# Changing a nanobody's interface with a cystatin-B-like protein

The target was the cystatin-B-like protein of *Misgurnus anguillicaudatus*.

Target sequence: MASNWSSEKEATPEIQEICNRMKPFAEGSVGLTFSVFIAKQYIFQFNEDTHKMKYSIRVQGQDYYIHLEVAKSPVEELKFINCLLPRTADDPLPHF

Starting nanobody, numbered sequentially: EVQLVESGGGLVQAGGSLRLSCVASGITLSDFGKAWYRQPPGNERDWVATIVDDETYYADSVKGRFTVSRDNAKNTLYLQMNSLEPEDTATYYCWDFFYEIWGQGTLVTVSS

A model of the two together, with the target as the first chain:
């Protein structure tokens, strides 16, 4: 059974580090280079059946916001899932 | 060098309580996500509880009996285990989602 998604949280240094590790994958997926890539807010979901943690992160880019989707479990390394752009600061973070 | 070290395991009678500790060294524990797992003898490792920031999640088999918590000042993750049953006998491991590391485990044996 998957839990509900959390409320929005302010980004932490750990969330920024996750974003930094995933940045090359996000760039590859959309064919762009991001000169600004600053984590602002995030939400998370923990799935009680699969024990997978999902993070949906609002990232500030140079000209727009980016929503970054990543997943992690004890049996899988941190994994890039998707990124969505262009976004605004007011667009809700996606559940995925 | 990052390590997680579990302690607090031991032999306890059914109905008893234990508190397990997981102390991080070489790092400051983060709010990113941490979990307790257990491995019963001869079986696979099972999920017990997860804490992310201030939200907690529990396996159905332990819900209401076990409580996961964190003390950032002591760089320690806890698992309070109450109303222990023989089926709770296992080696208990802590795991950190950010650093992707396991502890060495602490054995809990619950006797009838």

All structures were computer models, and the binding outcomes were predicted from them rather than measured.

## 1. S30->Y/V52->L/E55->S/E100->G

S30->Y/V52->L/E55->S/E100->G was predicted to weaken binding greatly. The mutant could not be placed reliably on the target, leaving the cause unclear, although glycine could not have kept binder E100's salt bridge to target K72. The starting design remained the current lead.

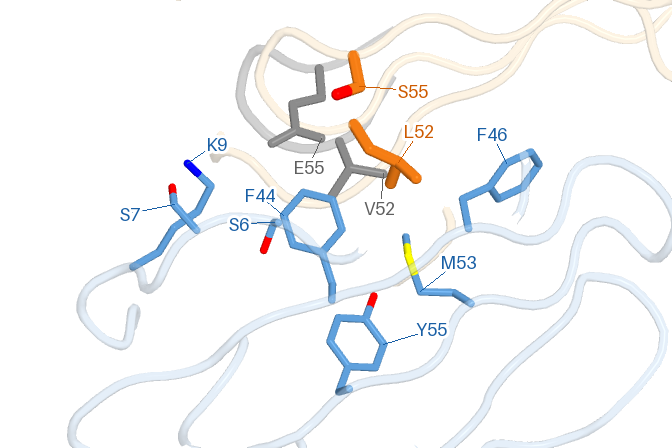
V52->L/E55->S near target F44 and M53, with old side chains gray, new ones orange and target residues blue. Throughout, dashed lines are the polar contacts of just the one model drawn; the discussion ignores those that don't recur across predictions.

## 2. G33->D/Y57->F/F97->S/F98->V

Modeling flagged G33->D/Y57->F/F97->S/F98->V as probably looser than the current lead. Binder residue 97 lost target M53, S73 and P74, while residue 98 lost E17 and I18. New hydrogen bonds to target Y55 and R21 apparently did not make up for the missing aromatic rings.

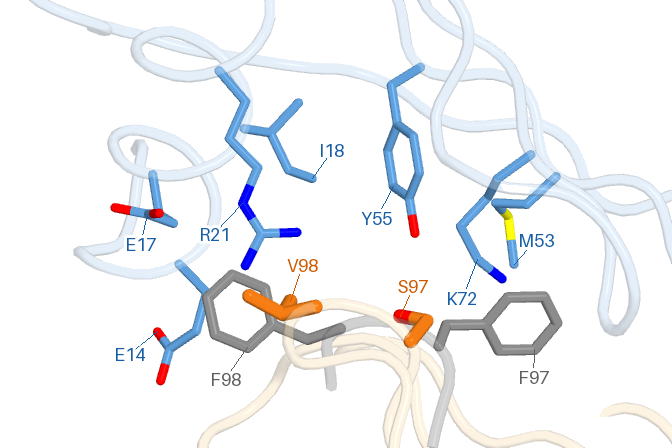
F97->S/F98->V near target E17, I18, M53 and K72.

## 3. F97->Y

With F97->Y, predicted binding rose, and this mutant became the current lead. The ring still lay against target M53, K72, S73 and P74, while the added hydroxyl hydrogen-bonded to the backbone of target H51. Gaining that bond while keeping the ring's packing probably explained the benefit.

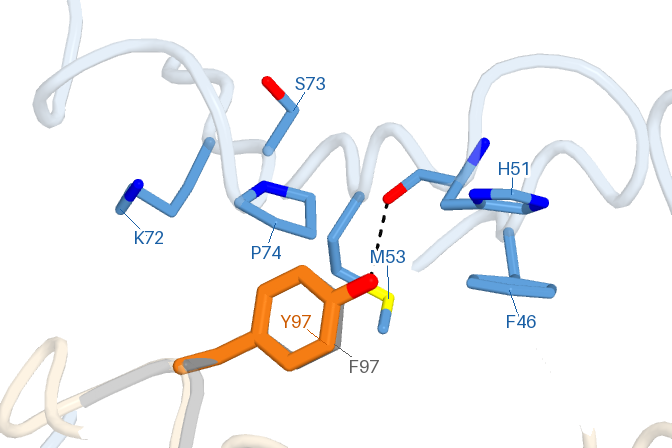
F97->Y among target H51, M53, K72 and P74.

## 4. S30->G/G33->Y/D53->V/Y97->M

The modeled interaction with the S30->G/G33->Y/D53->V/Y97->M mutant suffered. Binder Y33 reached target F46 and M53, but methionine gave up target H51 and P74, and valine lost a salt bridge to target K9. Binder F32's backbone hydrogen bond to target Y55 also disappeared.

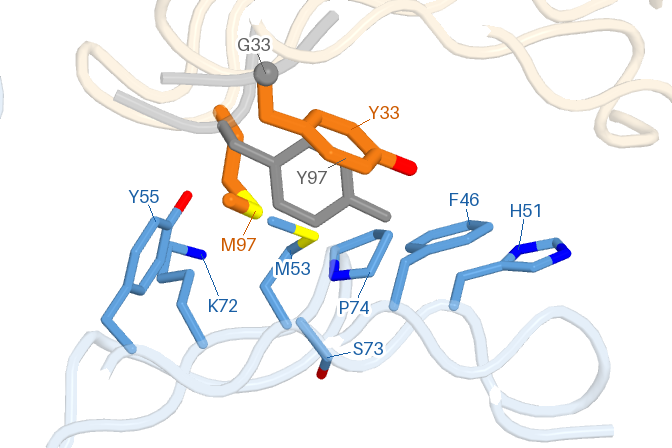
Y97->M/G33->Y near target F46, H51 and M53.

## 5. S30->N/D53->R/Y57->H/Y97->S

S30->N/D53->R/Y57->H/Y97->S, applied to the current lead, yielded a far looser predicted binder. Of tyrosine's target partners, serine kept only K72, while arginine put a positive charge beside target K9. Lost packing and charge repulsion may both have contributed.

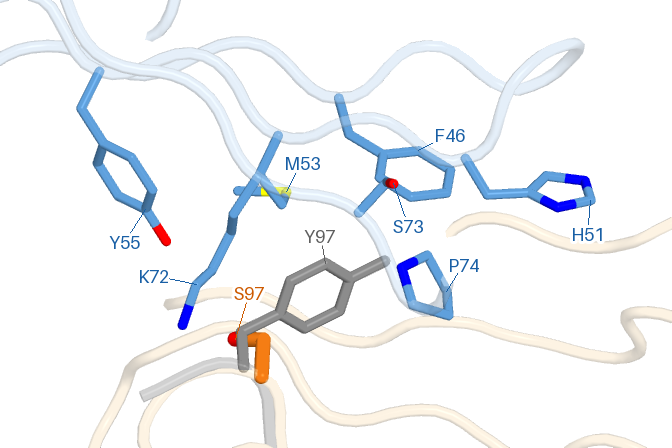
Y97->S near target M53, K72 and P74.

## 6. L29->F/S30->G/G33->R/Y97->M

L29->F/S30->G/G33->R/Y97->M sharply weakened computed binding. No dependable arrangement of the complex emerged, so contacts could not explain the loss. Binder G33 had only grazed target Y55, and a long, charged arginine may have fitted poorly there.

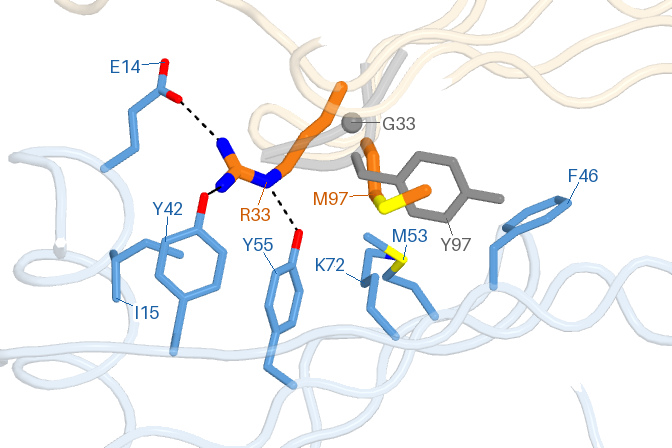
Y97->M/G33->R near target M53, Y55 and K72.

## 7. F32->L

F32->L was flagged as probably indistinguishable from the current lead in predicted binding, and was not kept. Leucine traded target I18 for E14 and Y42, retaining I15 and the backbone hydrogen bond to Y55. This binder position apparently did not need an aromatic ring.

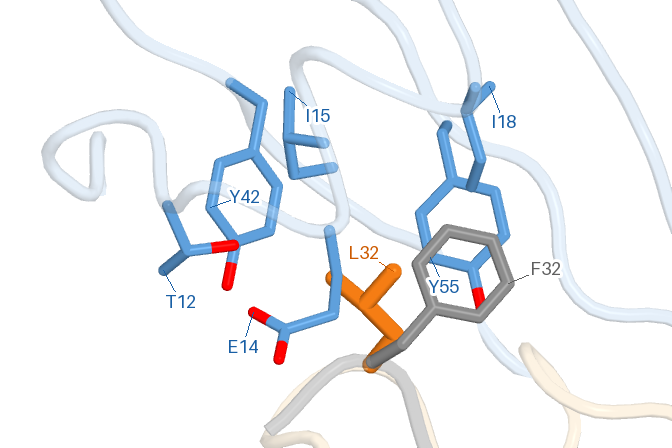
F32->L among target E14, I15, I18 and Y55.

## 8. D53->Q/D54->E/E55->P/F98->Y

Given D53->Q/D54->E/E55->P/F98->Y, predicted binding dropped steeply. The model was too uncertain to show new contacts. The changes stripped negative charge from the binder loop facing target K9, and proline might have distorted it, but no single cause was isolated.

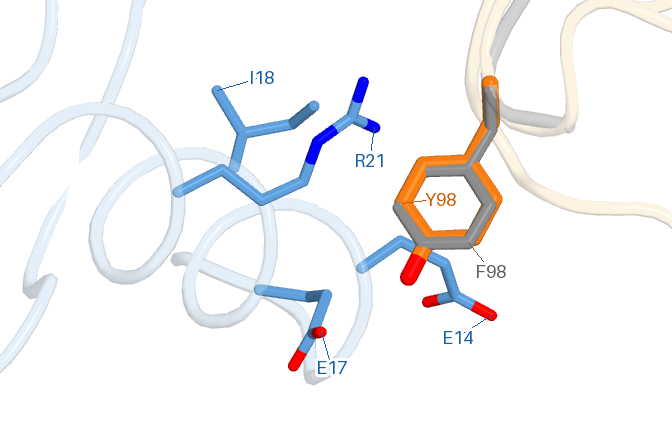
F98->Y beside target E14, E17, I18 and R21.

## 9. E55->D/Y57->I/W95->F/Y97->F

The computed interaction with the E55->D/Y57->I/W95->F/Y97->F mutant benefited, making it the current lead. The shorter binder D55 formed a salt bridge with target K9 while still touching F44. Binder I57 kept only target F46, and binder F95 still met target P74. Restoring binder F97 surrendered the hydrogen bond to target H51, so the other changes together apparently outweighed that loss.

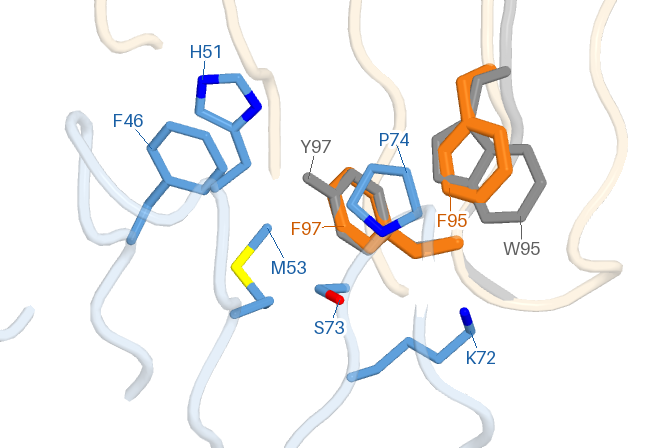
Y97->F/W95->F near target H51, M53 and P74.

## 10. F32->L/D53->N/F95->Y/F97->W

Applying F32->L/D53->N/F95->Y/F97->W yielded a much looser binder in the models. Tryptophan gained target F46 but lost S73, and neutral asparagine lost the salt bridge to target K9. The larger ring may have fitted badly, though the contacts left this unsettled.

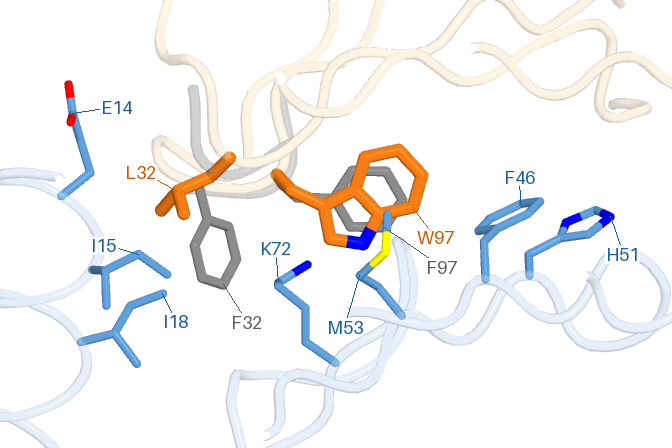
F97->W/F32->L near target I15, F46 and M53.

## 11. S30->N/I57->H

S30->N/I57->H weakened predicted binding severely. Asparagine still touched target E14, and histidine gained a hydrogen bond to target E48. However, binder D55 lost its salt bridge to target K9, and binder F32 its bond to target Y55, suggesting that a local gain disturbed the fit elsewhere.

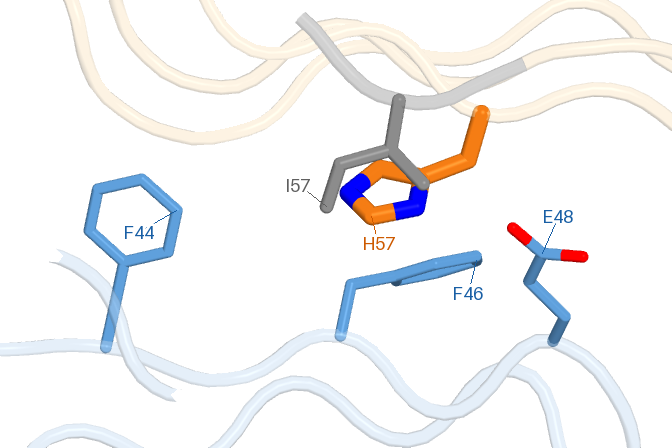
I57->H beside target F44, F46 and E48.

## 12. S30->T/F95->Y

Modeling flagged S30->T/F95->Y as probably level with the current lead, which stayed in place. Threonine kept contact with target E14, and tyrosine added a hydrogen bond to target K72. Binder F32's backbone bond to target Y55 vanished, perhaps offsetting that gain.

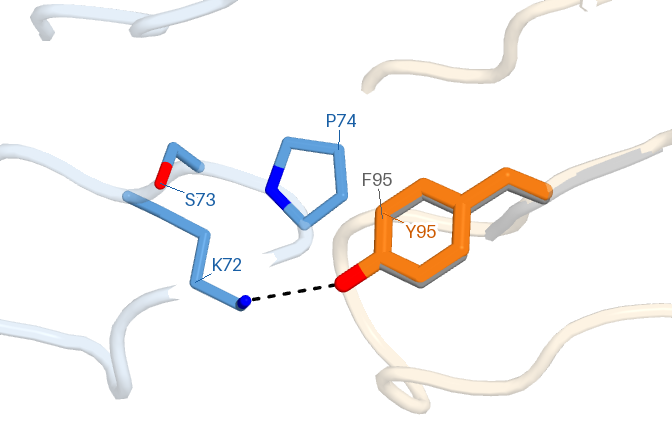
F95->Y beside target K72, S73 and P74.

## 13. G33->D

With G33->D, predicted binding fell sharply. Aspartate hydrogen-bonded to target Y55, but the neighboring binder F32 lost its own bond to that residue. New bonds to target K72 and L78 brought no rescue. Crowding, or the cost of burying a charge, may have outweighed them.

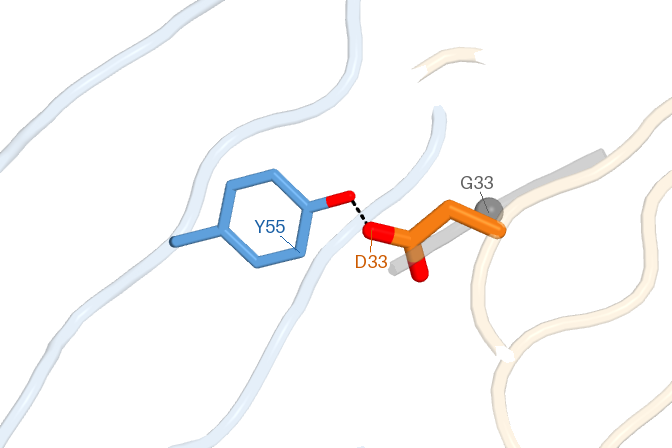
G33->D next to target Y55.

## 14. F98->I

The modeled interaction with the F98->I mutant suffered heavily. On the target helix, isoleucine kept E14 and I18 and gained a backbone hydrogen bond to R21, but lost E17. Binder W102 also left target P74. A flat ring probably covered this helix better than a branched chain.

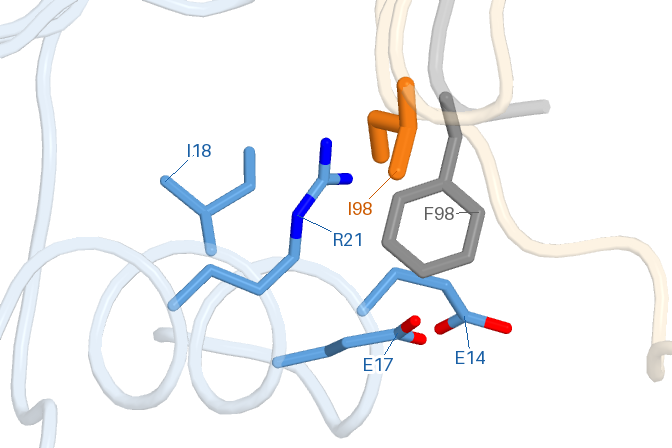
F98->I beside target E14, E17, I18 and R21.

## 15. V52->Y

V52->Y, applied to the current lead, was predicted to yield a far looser binder. Valine had nestled against target F44 and M53, whereas the mutant had no trustworthy placement. Tyrosine may have been too large for this hydrophobic spot.

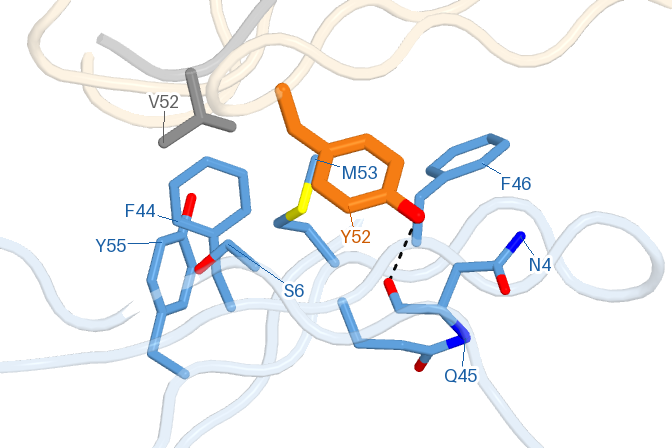
V52->Y near target F44, F46 and M53.

## 16. F32->L/T50->F/F97->W/F98->W

F32->L/T50->F/F97->W/F98->W greatly weakened computed binding. Binder F50 reached target M53, but binder W98 exchanged target E14 and E17 for L78. Binder Y37 and W102 both lost target P74, suggesting that the added bulk displaced existing packing.

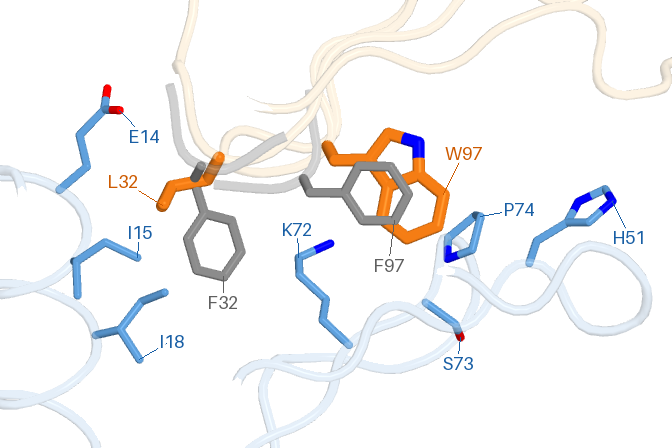
F97->W/F32->L near target I15, H51 and P74.

## 17. F32->V/D53->A

Modeling flagged F32->V/D53->A as probably tighter than the current lead, and both changes were kept. Valine touched target E14 and I15 and preserved the backbone bond to Y55. Alanine lost the salt bridge to target K9, but binder D55 still supplied one. Binder F97 took over target F46 from binder I57 and gained a backbone hydrogen bond to target K72, so the smaller side chains may have let the interface settle better.

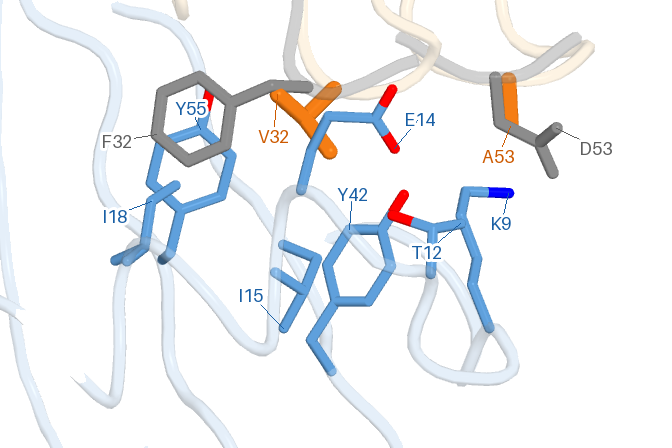
F32->V/D53->A near target K9, E14, I15 and Y55.

## What this target wants

The best design carried F32->V/D53->A/E55->D/Y57->I/W95->F and was predicted to bind far more tightly than the start.

Final sequence: EVQLVESGGGLVQAGGSLRLSCVASGITLSDVGKAWYRQPPGNERDWVATIVADDTIYADSVKGRFTVSRDNAKNTLYLQMNSLEPEDTATYYCFDFFYEIWGQGTLVTVSS

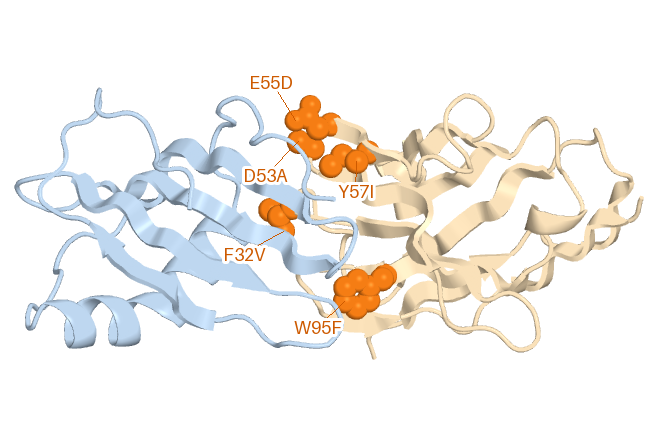
The final complex, with the target pale blue, the binder pale orange and side chains differing from the start as orange spheres.

The predictions favored medium-sized aromatic rings in the binder's CDR3: phenylalanine at 98 against the target's E14, E17 and I18, and phenylalanine or tyrosine at 97 against target M53, K72 and P74. Tyrosine won the only direct comparison at 97, but was untested in the final design. Serine, methionine and tryptophan there appeared only in losing combinations.

Elsewhere on the binder, the models favored compact side chains: valine at 52 against target F44 and M53, glycine at 33, and valine at 32 paired with alanine at 53. Acidic binder D55 and E100 met target K9 and K72, respectively. Binder Y37, W47, T50, F95 and W102 completed the interface around target F46, H51 and P74.

The predictions argued against aspartate at binder position 33, tyrosine at 52 and a branched side chain at 98. They also warned against judging a change by a new hydrogen bond alone, since many losing mutants gained one while giving up contacts elsewhere.